Designing a nanobody against an AbiEii/AbiGii family protein

Our target is a nucleotidyl transferase of the AbiEii/AbiGii toxin family, from Actinomycetes.

The target sequence: MEIGPVVHLDDVAGGKVEALFTRAEVRDLIDVDALLNAGRFTRERLLDLASSRDLGFDHAVFAQMLSALELYPDDEFLAYGLSERDVHRLRSRFYDWQSELSDK

The starting nanobody, numbered sequentially like the target: QVQLQESGGGLVQAGGSLRLSCAASGYTYSIGTMGWYRQAPGKEREFVAAISGSVVIKYADSVKGRFTISRDNAKNTVYLQMNSLKPEDTAVYYCAAIRRFGGEPDYWGQGTQVTVSS

Predicted complex (target, then binder):
């Protein structure tokens, strides 16, 4: 059966969240959003995985890093094949997540 | 009304340093995103650095390791420390305040000239 190693899914997910935390590029935002939409990871699980990989990971800092969305025009997301509606929904999901983290 | 006022520009030799300041009024500094952009003659304005709250969120690749953005909440002021300046850093530097989403700043300062001689 060619379904790939299950044990690596957590490592991949943790790495993508860590990349978002440290550099917050358009691809990093797209990749983390895709992990959430696939339904295999909750927001909380993603934060736990990133924390286990990076001793410097901090939820409040991560919340502020999501403000990188404010720097990128829609065109940069469209270049990765997202529709305008996809981008709108992506921005809304990250805004909600940022608000949730900031209310703590 | 949000008002942004830059200062600290000037003429400096290559390899030198300058520190730019941006005083903000009418803007909630502690939770907002502020940035620096620059525009060389005949070129489009380009992103330099951004800070949100107390967290630096991004530097342009061309300035990483040489420029540092920071803020002083007590003075409602954001700074850009520019070290190891190069002639290609010559531009008018603009402070900007950024609203959520959209990818473009909503408020701009008047700009301050930085000239780096070779």
């Amino acid at each position: 059966m060619e379904i790939g190693p299950v044990v690596h899914l957590d490592d991949v997910a943790g790495g993508k969240v860590e990349a978002l935390f440290t550099r917050a590029e358009v691809r990093d935002l797209i990749d983390v959003d895709a992990l959430l939409n696939a339904g295999r990871f909750t927001r909380e699980r993603l934060l736990d995985l990133a924390s286990s990989r990076d001793l410097g990971f901090d939820h409040a800092v991560f919340a502020q890093m999501l403000s990188a969305l404010e720097l990128y025009p829609d065109d940069e997301f469209l270049a990765y094949g997202l529709s305008e509606r996809d981008v709108h929904r992506l921005r809304s999901r990250f805004y909600d997540w940022q608000s949730e983290l900031s209310d703590k | 009304q949000v008002q942004l006022q830059e200062s600290g520009g000037g003429l400096v030799q290559a390899g030198g340093s300058l520190r730019l300041s941006c005083a903000a009024s009418g803007y909630t500094y502690s939770i907002g995103t502020m940035g620096w952009y620059r525009q060389a003659p005949g070129k489009e304005r380009e992103f330099v650095a951004a800070i949100s709250g107390s967290v630096v969120i991004k530097y342009a690749d061309s300035v990483k390791g040489r420029f540092t953005i920071s803020r002083d909440n007590a003075k409602n002021t954001v700074y850009l420390q520019m070290n190891s300046l190069k002639p290609e850093d010559t531009a008018v530097y603009y402070c900007a305040a950024i609203r959520r989403f959209g990818g473009e700043p909503d408020y701009w300062g008047q700009g301050t000239q930085v000239t780096v001689s070779s």

Every structure and binding effect here is predicted by computation, and none is measured.

Our first candidate carries V56L, R100K and F101S. Put simply, these mutations are predicted to make it stick far less tightly than the reference, our best design so far and for now the starting one. There, binder Val56 in CDR2 grazes target Met65, while in CDR3, Arg100 and Phe101 rest on target Tyr95 and Arg100 hydrogen-bonds to Gln98. The candidate finds no reliable pose, perhaps because serine cannot replace an aromatic ring.

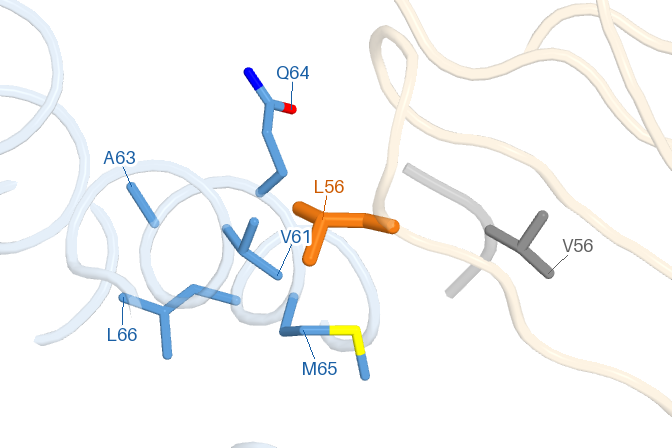
V56L overlaid on the reference pose near target Gln64 and Met65, with the old side chain gray, the new one orange and the target blue. Only one of the repeated predictions is pictured each time, with dashes for its possible hydrogen bonds; the text follows the consensus of the predictions, so the two can differ.

In the same starting binder, T33A with S52T is predicted to reduce binding sharply. Thr33 in CDR1 hydrogen-bonds to target Glu70, and Ser52 in CDR2 to target Gln64 and Ser67. Alanine removes one hydroxyl and threonine adds a methyl beside the other, which may disturb both anchors. No dependable complex emerges.

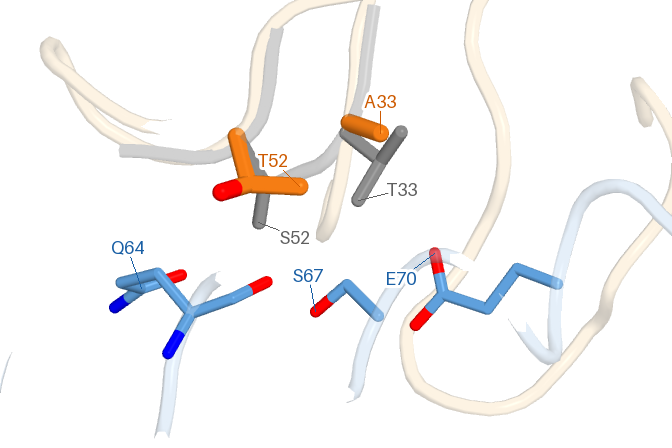
S52T and T33A overlaid near target Gln64, Ser67 and Glu70.

Next come T33A, S52T and F101S together. Against the target, this variant is predicted to perform far worse than the reference. Besides altering those two hydrogen-bonding residues, it removes the ring that meets target Tyr95. Its placement is uncertain, but so was that of the pair alone, so we learn little about Ser101.

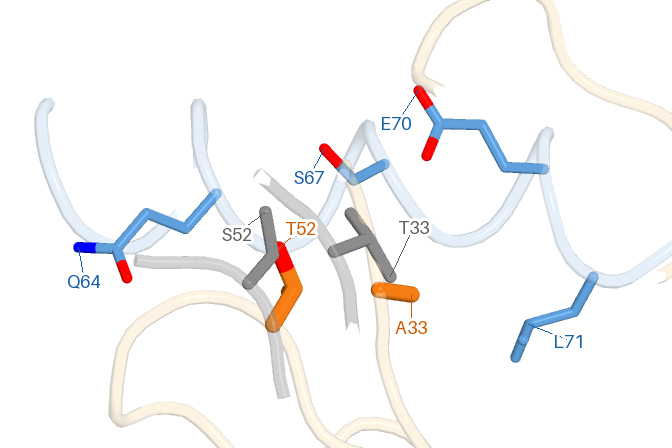
S52T and T33A beside target Gln64, Ser67, Glu70 and Leu71.

The binder bearing K58H and F101W is expected to stick much more weakly than the reference. Lys58 in CDR2 forms a salt bridge with target Glu25, lies against Leu71 and Tyr72, and hydrogen-bonds to the latter. Histidine is shorter and mostly neutral, while tryptophan enlarges the ring beside target Tyr95. Either could explain why no convincing pose appears.

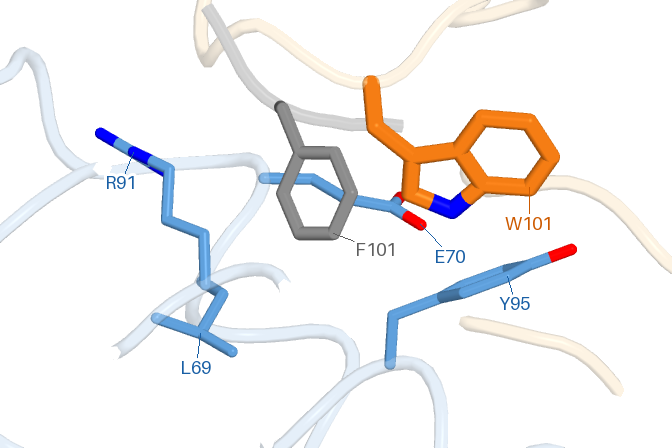
F101W overlaid near target Leu69, Glu70, Arg91 and Tyr95.

Now take T33A, V55G and R100K. Put simply, they make the binder stick more tightly in the prediction, and the pose shifts. Ala33 nestles against target Glu70 and hydrogen-bonds to it through the backbone. Gly55 gives up valine's contacts with target Val61, Gln64 and Met65, and Lys100 only brushes Glu70 and Tyr95, without arginine's bond to Gln98.

Elsewhere, binder Ser52 settles against target Ser67 and Leu71, and the Gly53 backbone bonds to Glu70. Binder Phe47 and Ala50 largely release Leu71, and Ile57 leaves Met65. Smaller side chains may let the loops seat differently, though we cannot credit any one mutation. All three carry forward into the new reference.

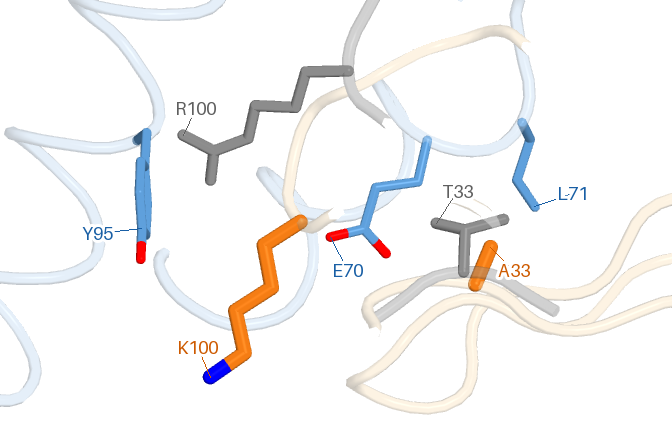
T33A and R100K near target Glu70, Leu71 and Tyr95, with the old binder laid onto the new pose.

In this new binder, G32S, A50L and V56I are predicted to cut binding severely. Gly32 and Ala50 lightly touch target Glu70 and Leu71 respectively, and Val56 now sits against target Met65, Ala68 and Leu71. Each replacement is larger, so crowding may be why the candidate has no well-defined pose.

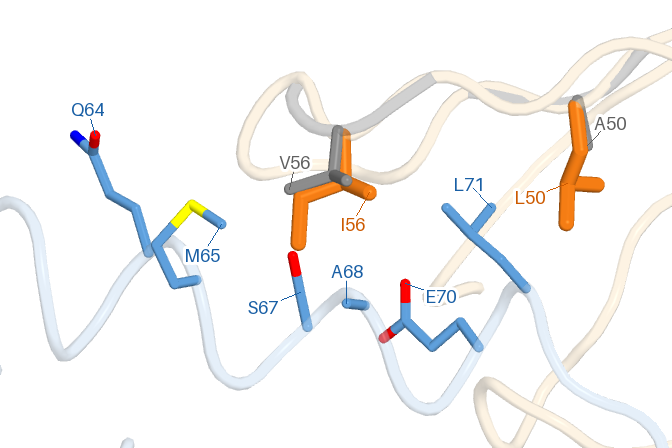
V56I and A50L overlaid near target Met65, Ala68 and Leu71.

Against the target, the A50W and G102D variant is computed to perform far below the reference. Tryptophan puts a large ring where alanine just reaches target Leu71. Gly102 in CDR3 bonds to target Arg91 through its backbone, and although aspartate might seem a good partner for arginine, that bond may need glycine's flexibility. The docking becomes unreliable.

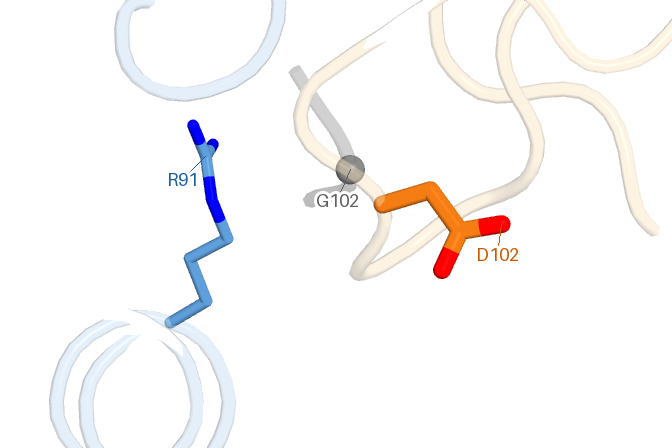
G102D overlaid beside target Arg91.

The binder bearing A33Y and E104T is predicted to stick far less well than the reference. Ala33 lies directly against target Glu70, probably leaving little room for tyrosine. Glu104 in CDR3 touches target Pro73 and bonds to the Asp74 backbone, despite the like charge nearby. Threonine removes that repulsion but has less reach, and no trustworthy pose results.

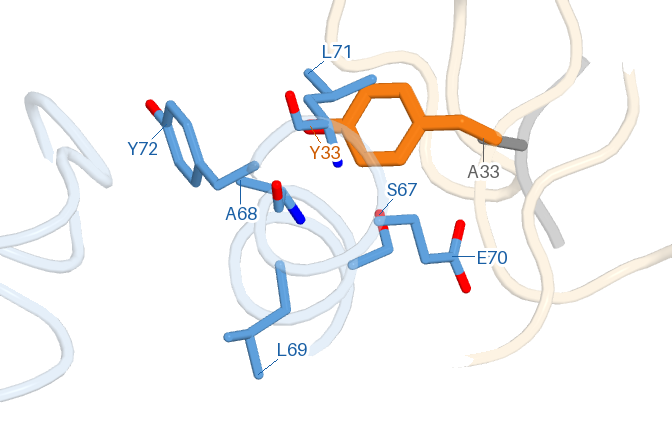
A33Y overlaid near target Leu69, Glu70 and Leu71.

Put simply, our next pair, F101D and E104Y, makes the binder stick much less tightly in the model. In the reference, Phe101 is surrounded by target Leu66, Ser67, Leu69, Phe94, Tyr95 and Gln98, and its backbone bonds to Glu70 and Arg91. Asp101 keeps no lasting contact, as we might expect of a charge offered to a largely hydrophobic pocket. Tyr104 does lie against target Pro73 and Asp74, but apparently cannot compensate.

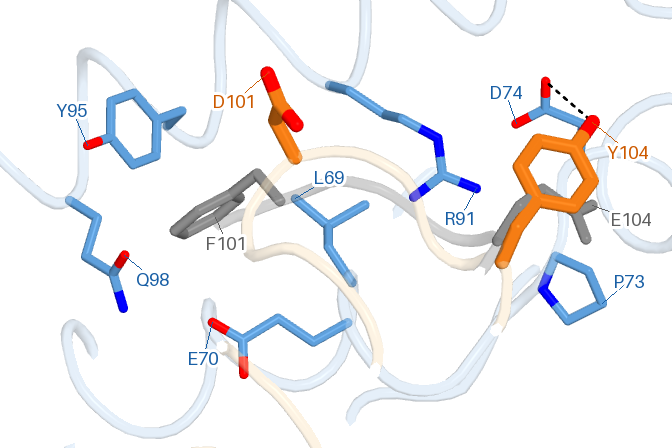
F101D and E104Y among target Leu69, Pro73, Asp74, Arg91 and Tyr95.

In this binder, G32N, I51L and S54T are predicted to weaken binding greatly. Gly32 skims target Glu70, while in CDR2, Ile51 skims target Leu71 and Ser54 leans on Gln64. These modest contacts do not explain why the pose becomes so uncertain.

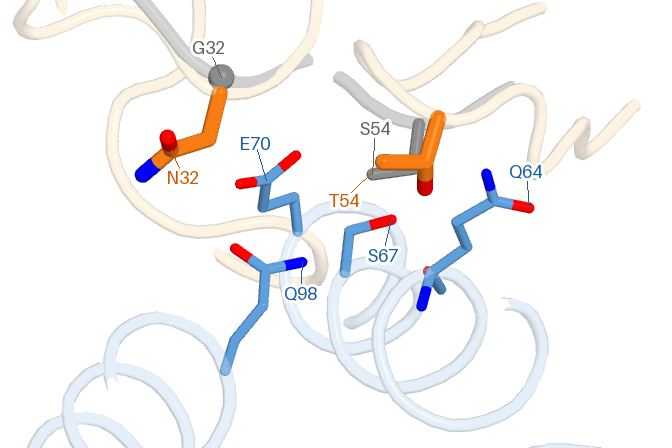
S54T and G32N overlaid near target Gln64, Ser67 and Glu70.

Against the target, the variant with S54K, K58M and E104D is expected to fare far worse than the reference. A long, charged lysine replaces the serine beside target Gln64, methionine removes the charge from the side chain on Leu71, and aspartate shortens the reach toward Pro73 and Asp74. With no credible complex, we cannot separate their effects.

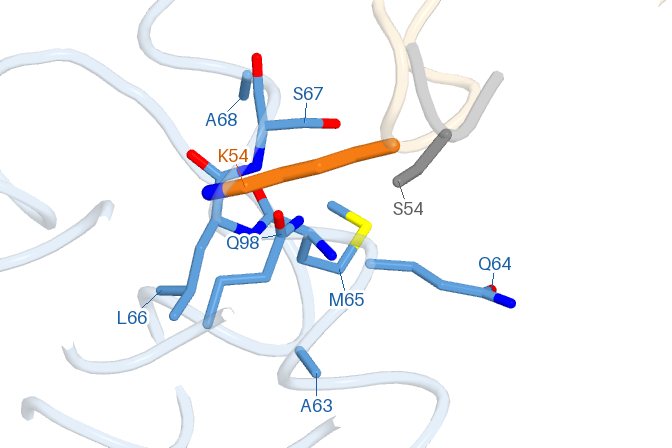
S54K overlaid near target Gln64, Met65 and Ser67.

The binder bearing A33F and K58L sticks far more weakly than the reference, according to the prediction. Leucine could in principle keep lysine's contact with target Leu71. Phenylalanine, however, like tyrosine earlier, puts a ring where alanine fits closely against target Glu70. That may be why no stable placement is found.

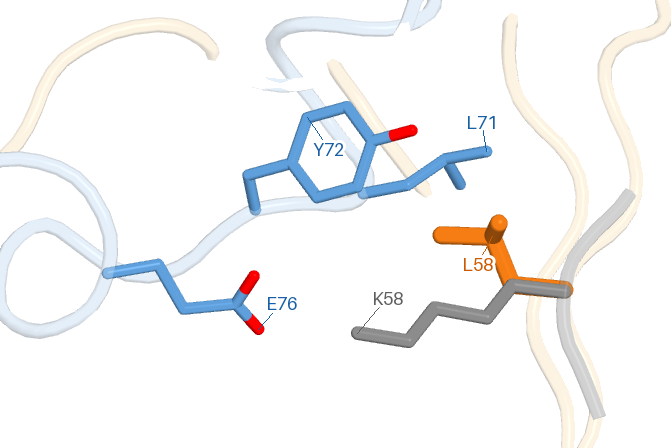
K58L overlaid near target Leu71, Tyr72 and Glu76.

Now we pair S52T with V56L. Put simply, these mutations are predicted to make the binder stick far more tightly. Thr52 loses serine's hydrogen bond to target Ser67 but stays against Ser67 and Leu71. Leu56 covers target Met65 and Ala68 and lets go of Leu71. Binder Ser54 gains a bond to the target's Gln64 backbone, while the Gly53 bond to Glu70 and the Glu104 contact with Pro73 disappear.

Slightly larger nonpolar surfaces may fit this helix better, though the contacts alone hardly explain so large a gain. Both mutations appeared in unsuccessful candidates from the starting design, so context seems to matter. Both carry forward, and this becomes the reference.

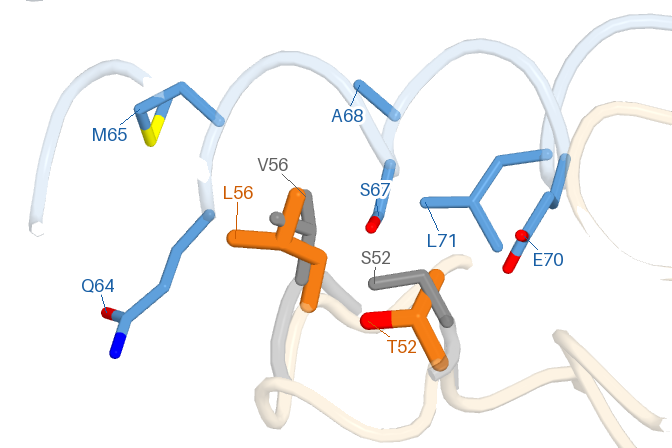
V56L and S52T against target Met65, Ser67, Ala68 and Leu71.

In this binder, A33G, I51P and S54K are predicted to reduce binding drastically. Glycine removes the methyl that meets target Glu70, proline constrains the backbone near Leu71, and lysine replaces the serine that now bonds to Gln64. Any of these could unsettle the loops, and the pose is left unresolved.

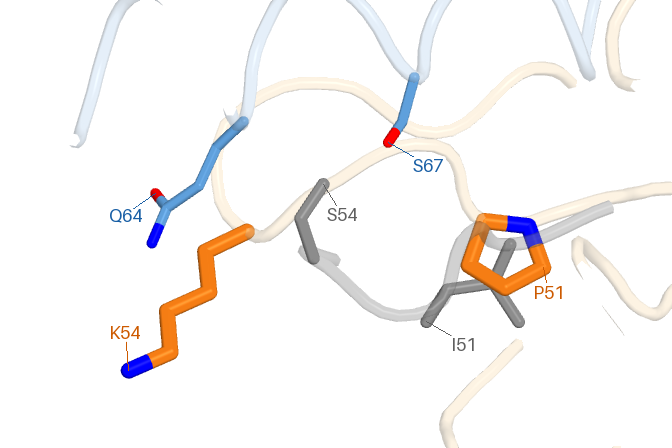
S54K and I51P overlaid near target Gln64 and Ser67.

Against the target, the L56S and F101N variant is modelled as performing far worse than the reference. Leu56 covers target Met65 and Ala68, and Phe101 fills the pocket lined by Leu66, Leu69, Phe94 and Tyr95. Smaller polar residues would probably leave both surfaces poorly covered, and no clear binding mode emerges.

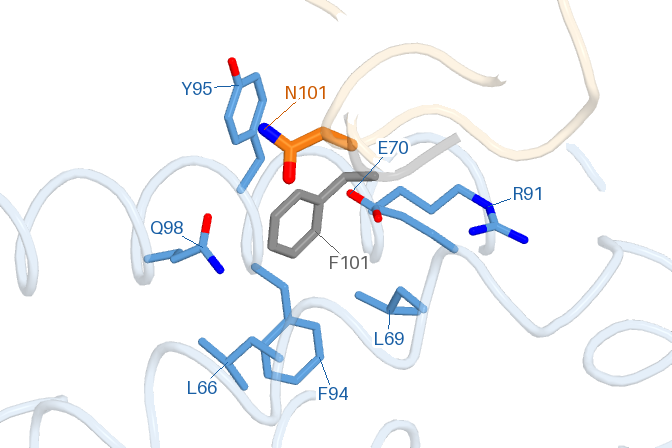
F101N overlaid among target Leu66, Leu69, Phe94 and Tyr95.

The binder bearing L56I and K58I is predicted to stick much less well than the reference. Ile56 keeps target Met65 and Ala68 and adds Leu71. Ile58 also touches Leu71, but lacks the hydrogen bond to its backbone and the salt bridge to target Glu76 that Lys58 makes in this reference. Those polar losses are a plausible cause, although the changed shape at binder position 56 may contribute.

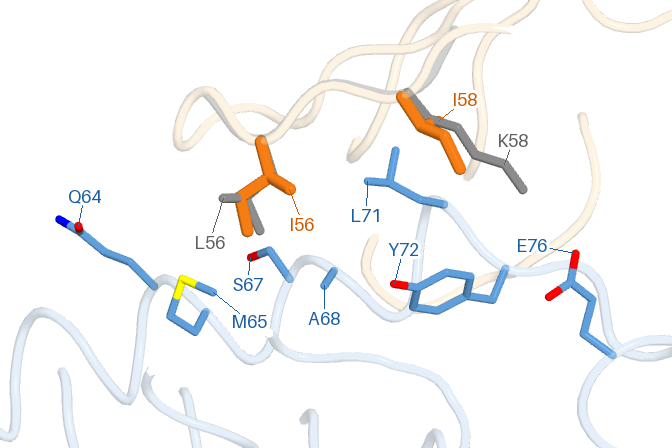
L56I and K58I near target Met65, Ala68, Leu71 and Glu76.

Put simply, A33V with L56V is expected to loosen the binder's hold a great deal. Val33 brings a branched side chain up against target Glu70, and Val56 undoes the leucine on Met65 and Ala68. The pose is unreliable. Since an earlier reference tolerated Val56, crowding at binder position 33 is a reasonable suspect.

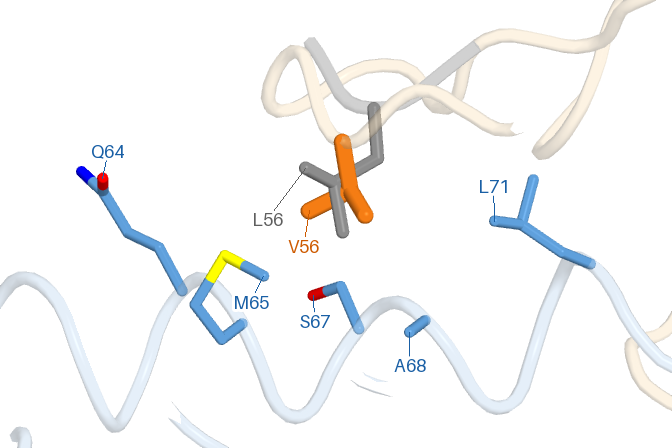
L56V near target Met65, Ala68 and Leu71.

In this binder, G32S, F101S and G103R are computed to lower binding steeply. Serine takes the ring out of the hydrophobic pocket. Gly32 is just in reach of target Glu70, and Gly103 of target Tyr72, Pro73, Asp74 and Arg91, where a new arginine could meet both crowding and a like charge. The model offers no dependable arrangement.

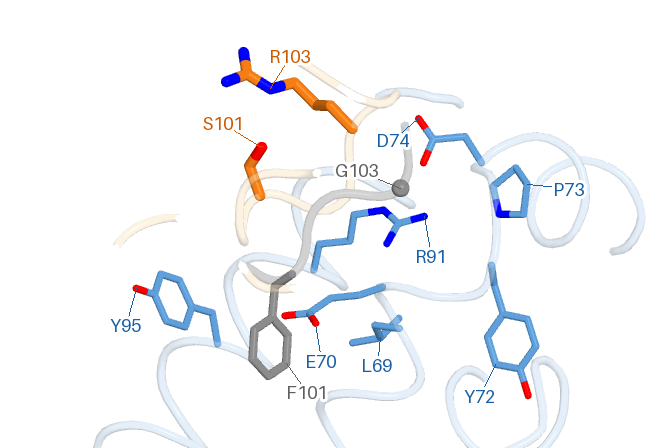
F101S and G103R overlaid near target Asp74, Arg91 and Tyr95.

Against the target, the L56R and F101L variant is predicted to perform far worse than the reference. Arginine brings a charge to nonpolar target Met65 and Ala68. Leucine stays hydrophobic but lacks the flat ring that meets target Phe94 and Tyr95. No firm pose appears, and either mutation could be responsible.

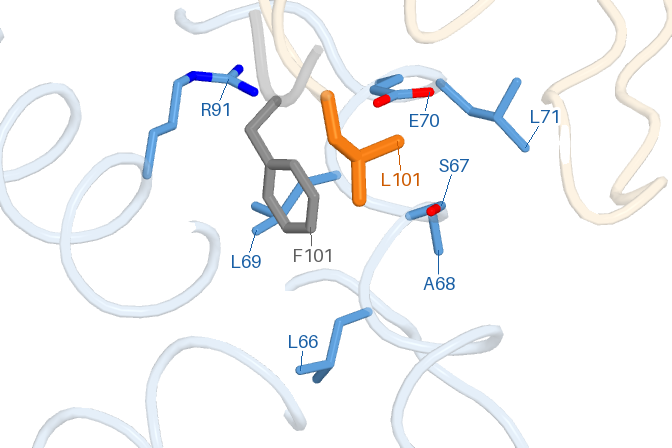
F101L overlaid near target Leu66, Leu69 and Arg91.

Our best design therefore carries T33A, S52T, V55G, V56L and R100K. It is predicted to bind far better than the starting nanobody, and its interface is modelled with confidence.

Its sequence: QVQLQESGGGLVQAGGSLRLSCAASGYTYSIGAMGWYRQAPGKEREFVAAITGSGLIKYADSVKGRFTISRDNAKNTVYLQMNSLKPEDTAVYYCAAIRKFGGEPDYWGQGTQVTVSS

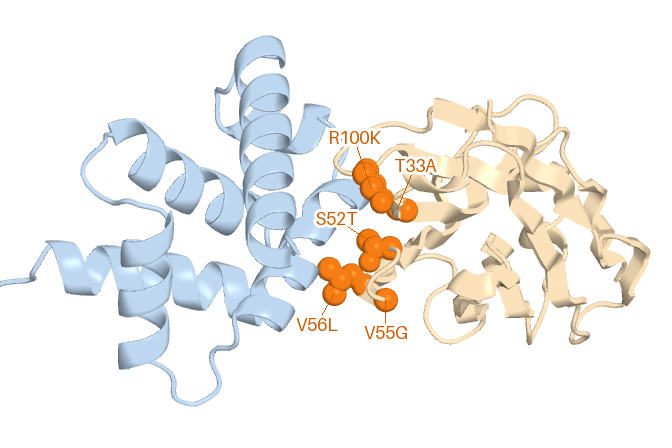
The final complex, with the target pale blue, the binder pale orange and the side chains that differ from the start as orange spheres.

So what does this target want? In CDR3, the predictions favor Phe101 in the pocket formed by target Leu66, Leu69, Phe94 and Tyr95, with its backbone bonded to Glu70 and Arg91. Beside it, binder Lys100 rests on Tyr95 and the Gly102 backbone bonds to Arg91. In CDR1, they favor a small Ala33 against target Glu70. In CDR2, they favor Thr52 on target Ser67 and Leu71, a small polar Ser54 at Gln64, a hydrophobic Leu56 over Met65 and Ala68, and a long, positive Lys58 reaching the Leu71 backbone and Glu76.

The predictions discourage replacing Phe101, removing the charge of Lys58, putting polar residues at binder position 56, and adding bulk at Gly32, Ala33, Ala50, Ser54, Gly102 or Gly103. Because every candidate changes several residues, these are preferences inferred from combinations, and a mutation that fares poorly in one setting may suit another.